Engineer: The binder covers a surface of helices, strands and loops on a Bet v I/major latex protein domain-containing protein from Pentapetalae.

The target sequence is: MGVVTYSQEFTCAVAPSRMFKALILDSHNIIPKIVPGGIKSVEFIEGDGGVGSIKQTNFGESAHIKYTKHKIDALDVENFYCKYTLIESDIKFDKIKFIVYEVKFASANDGCVCKMTSEYHVEEGAELKEDDIKQGKDRAMGLFKTVEEYLLANPVVCA

The starting binder, a 63-residue minibinder, is: DLLEKLKDMSFNEQQEYLSENYGFNTDAQAALPDIEFRAVFRRFLSEVSGKSEEEIEEFMEKQ

Computed backbone of the complex, before any changes:
Amino acid sequence: MGVVTYSQEFTCAVAPSRMFKALILDSHNIIPKIVPGGIKSVEFIEGDGGVGSIKQTNFGESAHIKYTKHKIDALDVENFYCKYTLIESDIKFDKIKFIVYEVKFASANDGCVCKMTSEYHVEEGAELKEDDIKQGKDRAMGLFKTVEEYLLANPVVCA
Amino acid sequence: DLLEKLKDMSFNEQQEYLSENYGFNTDAQAALPDIEFRAVFRRFLSEVSGKSEEEIEEFMEKQ
């Protein structure tokens, strides 16, 4: 069974609690407001955001994808940590069975450092090339940059 | 054909060309992680080129 793992770190000027709240704890209220080009809604279709919850993201018509579902596998609010698994989408991933993501925020200066780890569980007999993954690395962090910008412009949000 | 035009372009050039000429929305895709974006790109290219997703995958692997 093939598993390919990548990690990326970035810094932002917003406190870890605010980033974690916007991206993880209160994402269903925050993310649809601020993502240009169309996240239409984010919903917990099972649970209330705790471990075992299923979060569905619904995309706008221009996005060429309709939805994703993620299951919350682990949540540590005190340490700003979340582990979650992409379990369903209308997009088929012929090389990939599922993807496990981890995010961790830690204080740094007046903001935070975020580490995101992506774990790709590859179909038996398939090969996932590094170039397939690298093409999207900076794009994954784009959501985090958008959230950072919004929170800086709106200091009372997720305070 | 579309793939012949794209084959000599970088990935960024391909996205820009598709955005300008076929309506690929690069802003809407910014929220997608690595592999999810690649899958959306493959679906889009299959739709606008008329080629199967398997054929597009072969094209993308050669790039």

Analyst: That surface mixes hydrophobic and charged side chains, and the binder meets it mainly with a loop and the third helix, which follows it. All structures and outcomes here are computed predictions of the interface, not measurements. Each mutant is compared with the parent, the best design so far.

Engineer: Would the Ala31Gly mutant be a stronger or a weaker candidate for binding?

Analyst: Much stronger, by prediction, and it becomes the parent. Ala31, in the binder's loop, rests against target Ile39, whereas glycine forms a backbone-to-backbone hydrogen bond with target Arg139. Binder Ala30 now meets target Val35 and Ile39, and binder Thr26 gains a backbone hydrogen bond to Arg139, though binder Asp34 leaves target Gly136. Dropping the methyl group probably lets the loop settle more snugly.

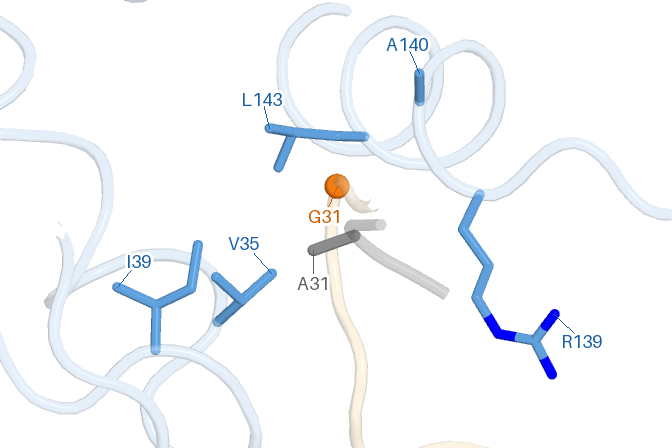
Ala31Gly near target Val35, Ile39 and Arg139, with the old side chain in gray, the new one in orange and target residues in blue. Here and below, any dashes link polar atoms that lie close in one sampled model; the text follows the consensus of the predictions, so the two can differ.

Engineer: Can I order Gln29Tyr without worrying about losing binding?

Analyst: No, predicted binding drops sharply. Gln29, in the same loop, lies against target Ala63 and hydrogen-bonds to its backbone. With tyrosine, the binder has no reliable modelled placement. A bulky ring may be unable to reproduce the bond made by the slim, flexible amide.

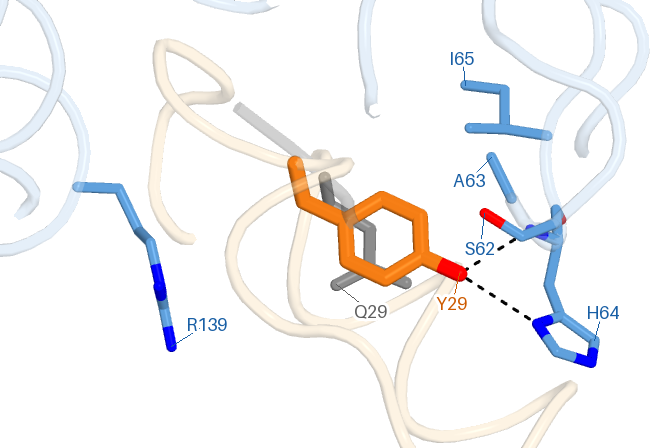
Gln29Tyr with target Ser62, Ala63, His64 and Arg139.

Engineer: Should I worry that Gly31Pro might wreck binding?

Analyst: It is predicted to worsen it. Proline touches target Ile39 and Leu143 but gives up glycine's backbone bond to Arg139, and binder Ala30 and Asp34 lose contacts too. Proline stiffens the backbone and has no amide hydrogen to donate, and its hydrophobic contacts apparently don't compensate.

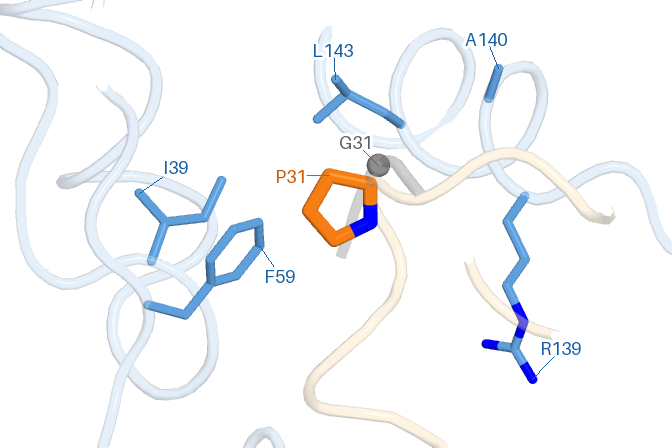
Gly31Pro with target Ile39, Arg139 and Leu143.

Engineer: Does Leu32Asn compromise binding relative to the parent?

Analyst: Yes, severely, in the prediction. The binder's loop residue Leu32 nestles against target Phe59 and Ile65, while the asparagine mutant cannot be placed with confidence. A small polar amide is probably a poor partner for those greasy side chains.

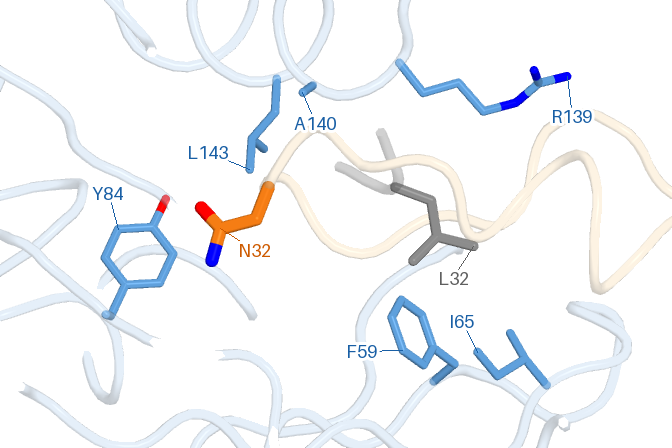
Leu32Asn overlaid on the parent's pose, with target Phe59 and Ile65.

Engineer: With Asn25His/Arg38Glu, does the binder hold onto the target any differently?

Analyst: Yes, it is expected to lose much of its hold. In the parent, loop residue Asn25 hydrogen-bonds to target Ser62 and, through its backbone, to His64. Arg38, on the third helix, forms a salt bridge with target Asp132, though it also sits near the like-charged Lys95. The mutant has no trustworthy pose. Glutamate could repel Asp132, but neither swap can be blamed separately.

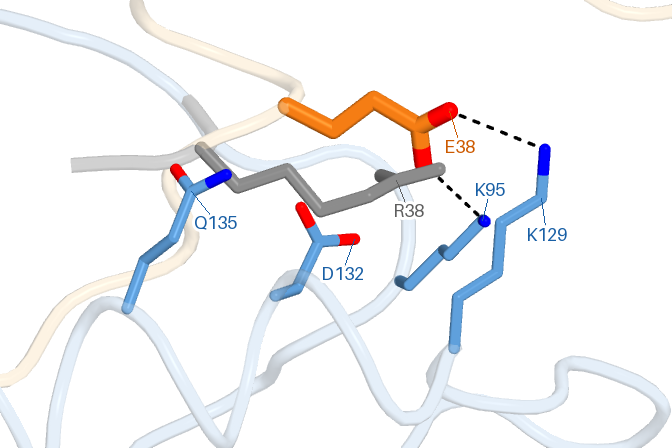
The Arg38Glu swap with target Lys95, Lys129, Asp132 and Gln135.

Engineer: After Gly31Asp, does binding go down?

Analyst: Yes, predicted binding falls steeply. Aspartate touches target Leu143, and the backbone bonds from binder residues 31 and 26 to Arg139 disappear. Binder Ala30 also leaves target Ile39. The added side chain seems to displace the loop while putting a charge in hydrophobic surroundings.

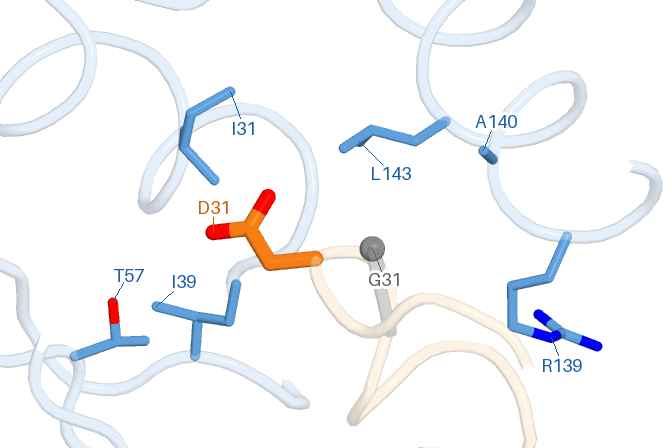
Gly31Asp with target Ile39, Arg139 and Leu143.

Engineer: Is Phe11His a stronger or a weaker candidate?

Analyst: Neither; its predicted binding is about equivalent, so the parent stays. Phe11, on the binder's second helix, leans on target Gln135. Histidine keeps that contact and adds a hydrogen bond. An extra bond need not pay off, perhaps because water serves these polar groups equally well.

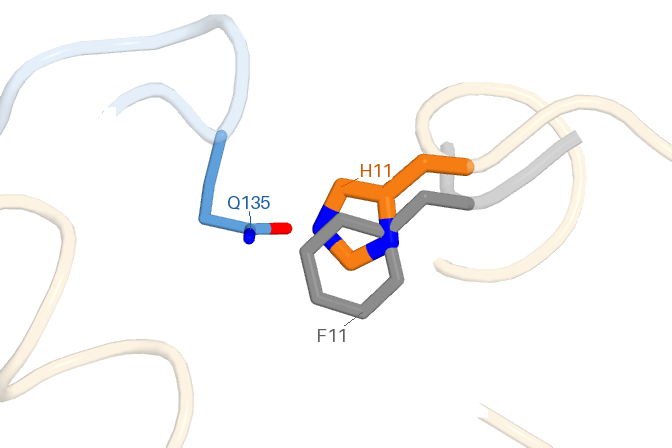
Phe11His with target Gln135.

Engineer: Can I order Asp34Asn without risking binding?

Analyst: Yes, binding is predicted to improve, and this mutant becomes the parent. Asp34, at the start of the binder's third helix, hydrogen-bonds to the backbone of target Gln135 but sits near the negative Asp138. Asparagine bonds to the backbone of target Ile133, Lys134 and Gln135. The likely benefit is that it removes the repulsion and can donate hydrogen bonds to backbone carbonyls.

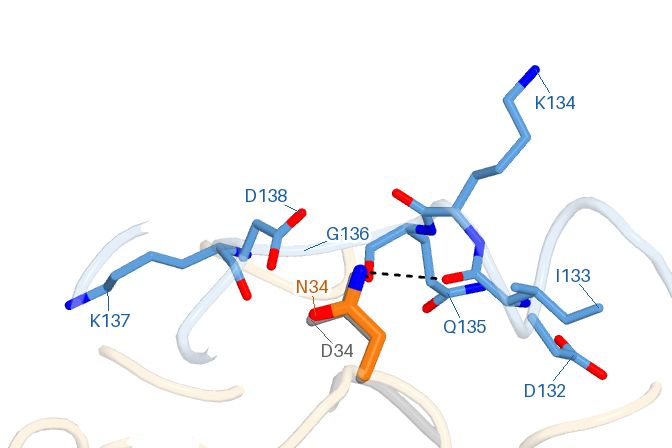
Asp34Asn with target Ile133, Lys134, Gln135 and Asp138.

Engineer: I'm worried Leu32Gln might wreck binding. Should I be?

Analyst: Yes, the prediction is far worse. Where leucine fits against target Phe59 and Ile65, glutamine leaves the binder without a dependable pose. It is longer than asparagine and also fails, which suggests that extra reach cannot rescue a polar group here.

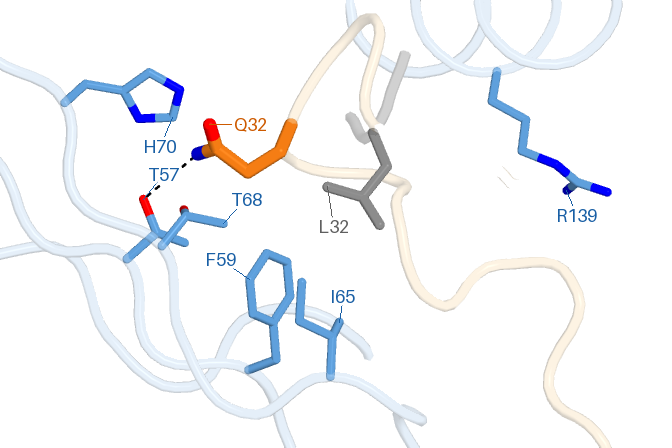
Leu32Gln with target Phe59, Ile65, Thr68 and His70.

Engineer: Does Phe11His/Asn25Asp compromise binding?

Analyst: No, it is a predicted improvement, and both swaps enter the parent. Binder His11 sits against target Gln135, which Phe11 only grazes in the outgoing parent. Binder Asp25 keeps the hydrogen bond to target Ser62 but loses the backbone bond to His64, and binder Asn34 loses its bond to target Lys134. These contacts don't explain the gain. Phe11His alone makes little difference in an earlier parent, which hints at Asp25, but no mutant isolates that swap.

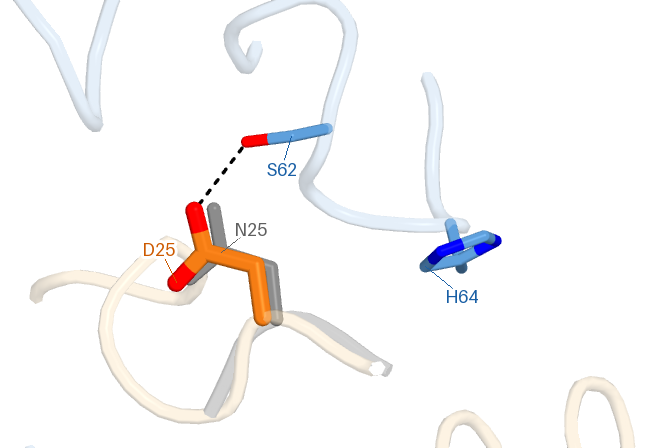
The Asn25Asp swap with target Ser62 and His64.

Engineer: If we swap in Phe37Pro, does the binder hold on any differently?

Analyst: Yes, its modelled hold is far weaker. Phe37, in the binder's third helix, lies against target Arg139, and aromatic rings pair well with arginine. The proline mutant yields no convincing pose. It removes the aromatic ring and may also distort the helix.

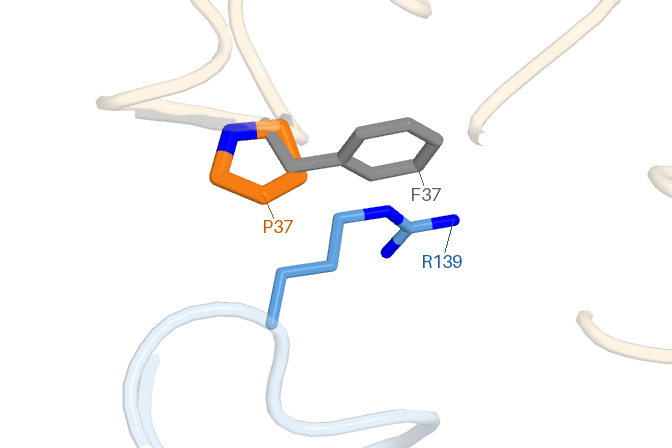
Phe37Pro overlaid on the parent's pose, with target Arg139.

Engineer: Does binding go down after Leu32Tyr?

Analyst: Yes, a long way down, by prediction. Leucine's fit against target Phe59 and Ile65 again gives way to an uncertain placement. Tyrosine offers plenty of nonpolar surface, but it is larger, flatter and tipped with a hydroxyl. With the asparagine and glutamine results, this suggests a site that wants a nonpolar side chain of about leucine's shape.

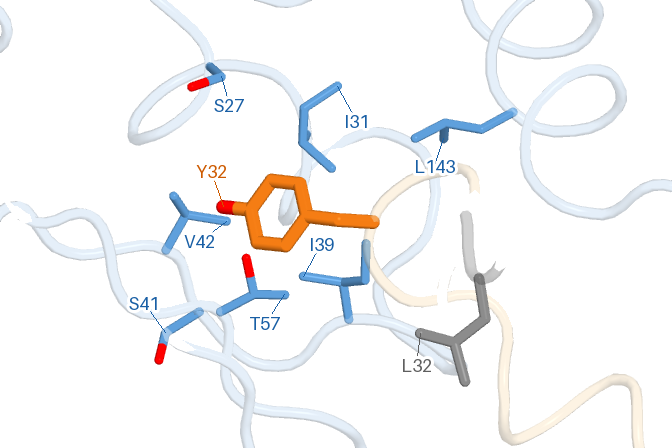
Leu32Tyr overlaid on the parent's pose, with target Ile39, Val42, Thr57 and Leu143.

Engineer: Would Phe44Arg/Glu61Gln make a stronger or a weaker candidate?

Analyst: Much weaker, the prediction says. Phe44, on the binder's third helix, contacts target His64. Glu61, on its fourth, forms a salt bridge with target Lys95 and a backbone hydrogen bond to Lys129. The mutant has no credible pose. It gives up both an aromatic ring and a complementary charge, and either or both could be responsible.

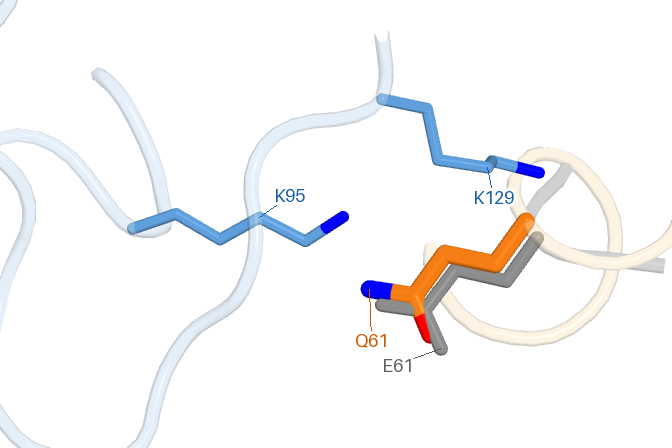
The Glu61Gln swap overlaid on the parent's pose, with target Lys95 and Lys129.

Engineer: Can I order Gly31His and count on keeping binding?

Analyst: No, expect a large drop. Histidine reaches target Val35, Leu143 and Thr146, but the backbone bonds from binder residues 31 and 26 to Arg139 are lost, and binder Ala30 leaves Val35 and Ile39. Alanine, proline, aspartate and histidine all trail glycine, so having no side chain is probably what lets the loop seat properly.

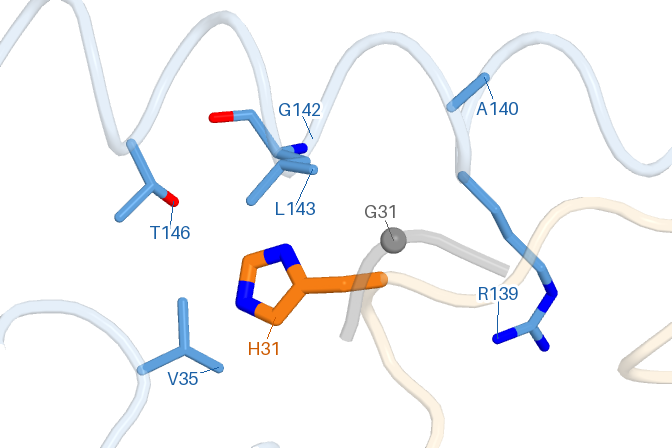
Gly31His with target Val35, Arg139, Leu143 and Thr146.

Engineer: Should I be worried about what Asn12Thr does to binding?

Analyst: No, it leaves predicted binding about the same, and the parent stays. At this spot on the binder's second helix, either side chain only brushes target Gly136, so little seems to be at stake. Elsewhere, binder Glu61 gains a salt bridge with target Lys129 while binder Glu57 loses its bridge with Lys95.

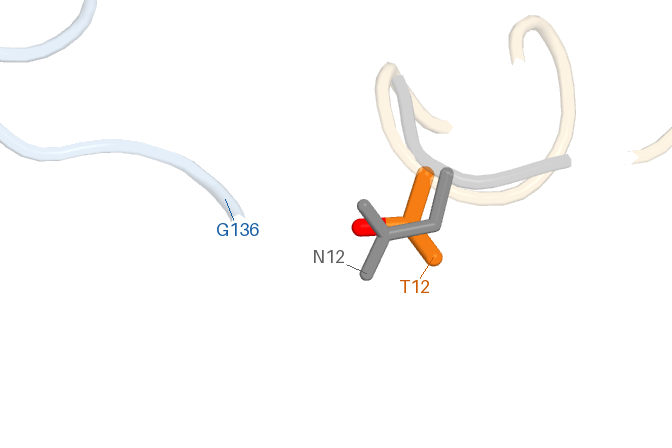
Asn12Thr with target Gly136.

Engineer: Does Glu36Lys compromise binding relative to the parent?

Analyst: Yes, heavily, as modelled. Glu36, on the binder's third helix, lies against target Leu86 and Phe93 and hydrogen-bonds to Tyr101. With lysine, no pose is well supported. Lysine reverses the charge and cannot accept a hydrogen bond from the tyrosine hydroxyl, which may explain the loss.

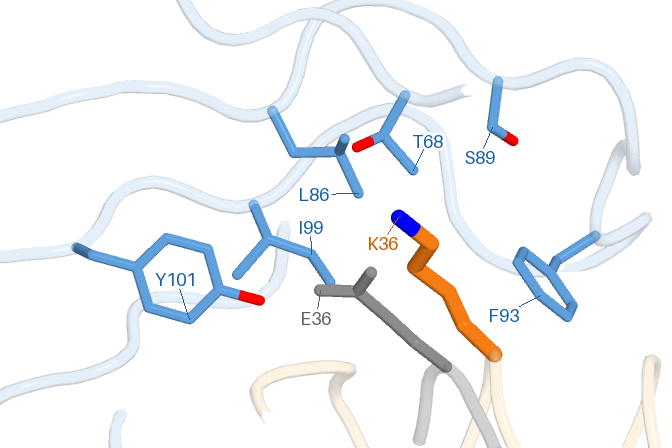
Glu36Lys with target Leu86, Phe93 and Tyr101.

Engineer: Which design comes out best overall?

Analyst: The one carrying Phe11His/Asn25Asp/Ala31Gly/Asp34Asn. It is predicted to bind far better than the start, with a confidently modelled interface.

Its sequence is: DLLEKLKDMSHNEQQEYLSENYGFDTDAQAGLPNIEFRAVFRRFLSEVSGKSEEEIEEFMEKQ

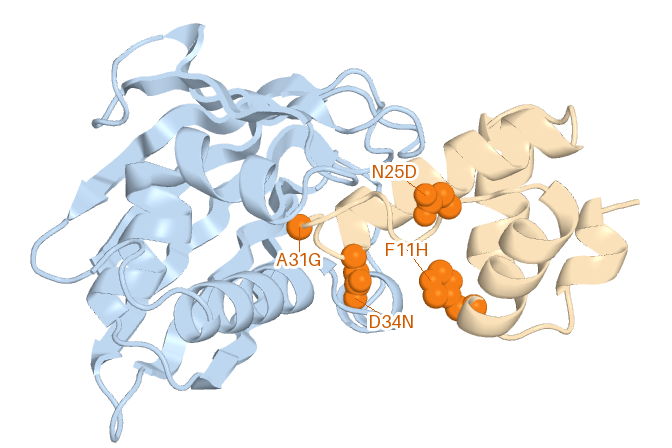
The whole final complex, with the target in pale blue, the binder in pale orange and side chains that differ from the start as orange spheres.

Engineer: So what does this target want from a binder?

Analyst: The predictions favor a close-fitting loop, with glycine at binder position 31 bonding to the backbone of target Arg139, leucine at 32 against Phe59 and Ile65, and glutamine at 29 reaching the backbone of Ala63. On the third helix, they favor a neutral amide at 34 near target Asp138, glutamate at 36 for Tyr101, and phenylalanine at 37 against Arg139.

Binder Arg38, Phe44 and Glu61, facing target Asp132, His64 and Lys95 respectively, look worth keeping, though the evidence comes only from paired swaps. His11 and Asp25 are likewise favored as a pair, while position 12 appears tolerant.

The predictions argue against a side chain at binder position 31, polar or bulky replacements at 32, tyrosine at 29, a negative charge at 34, lysine at 36 and proline at 37. Above all, they disfavor new side-chain contacts that cost the loop its backbone bonds to the target.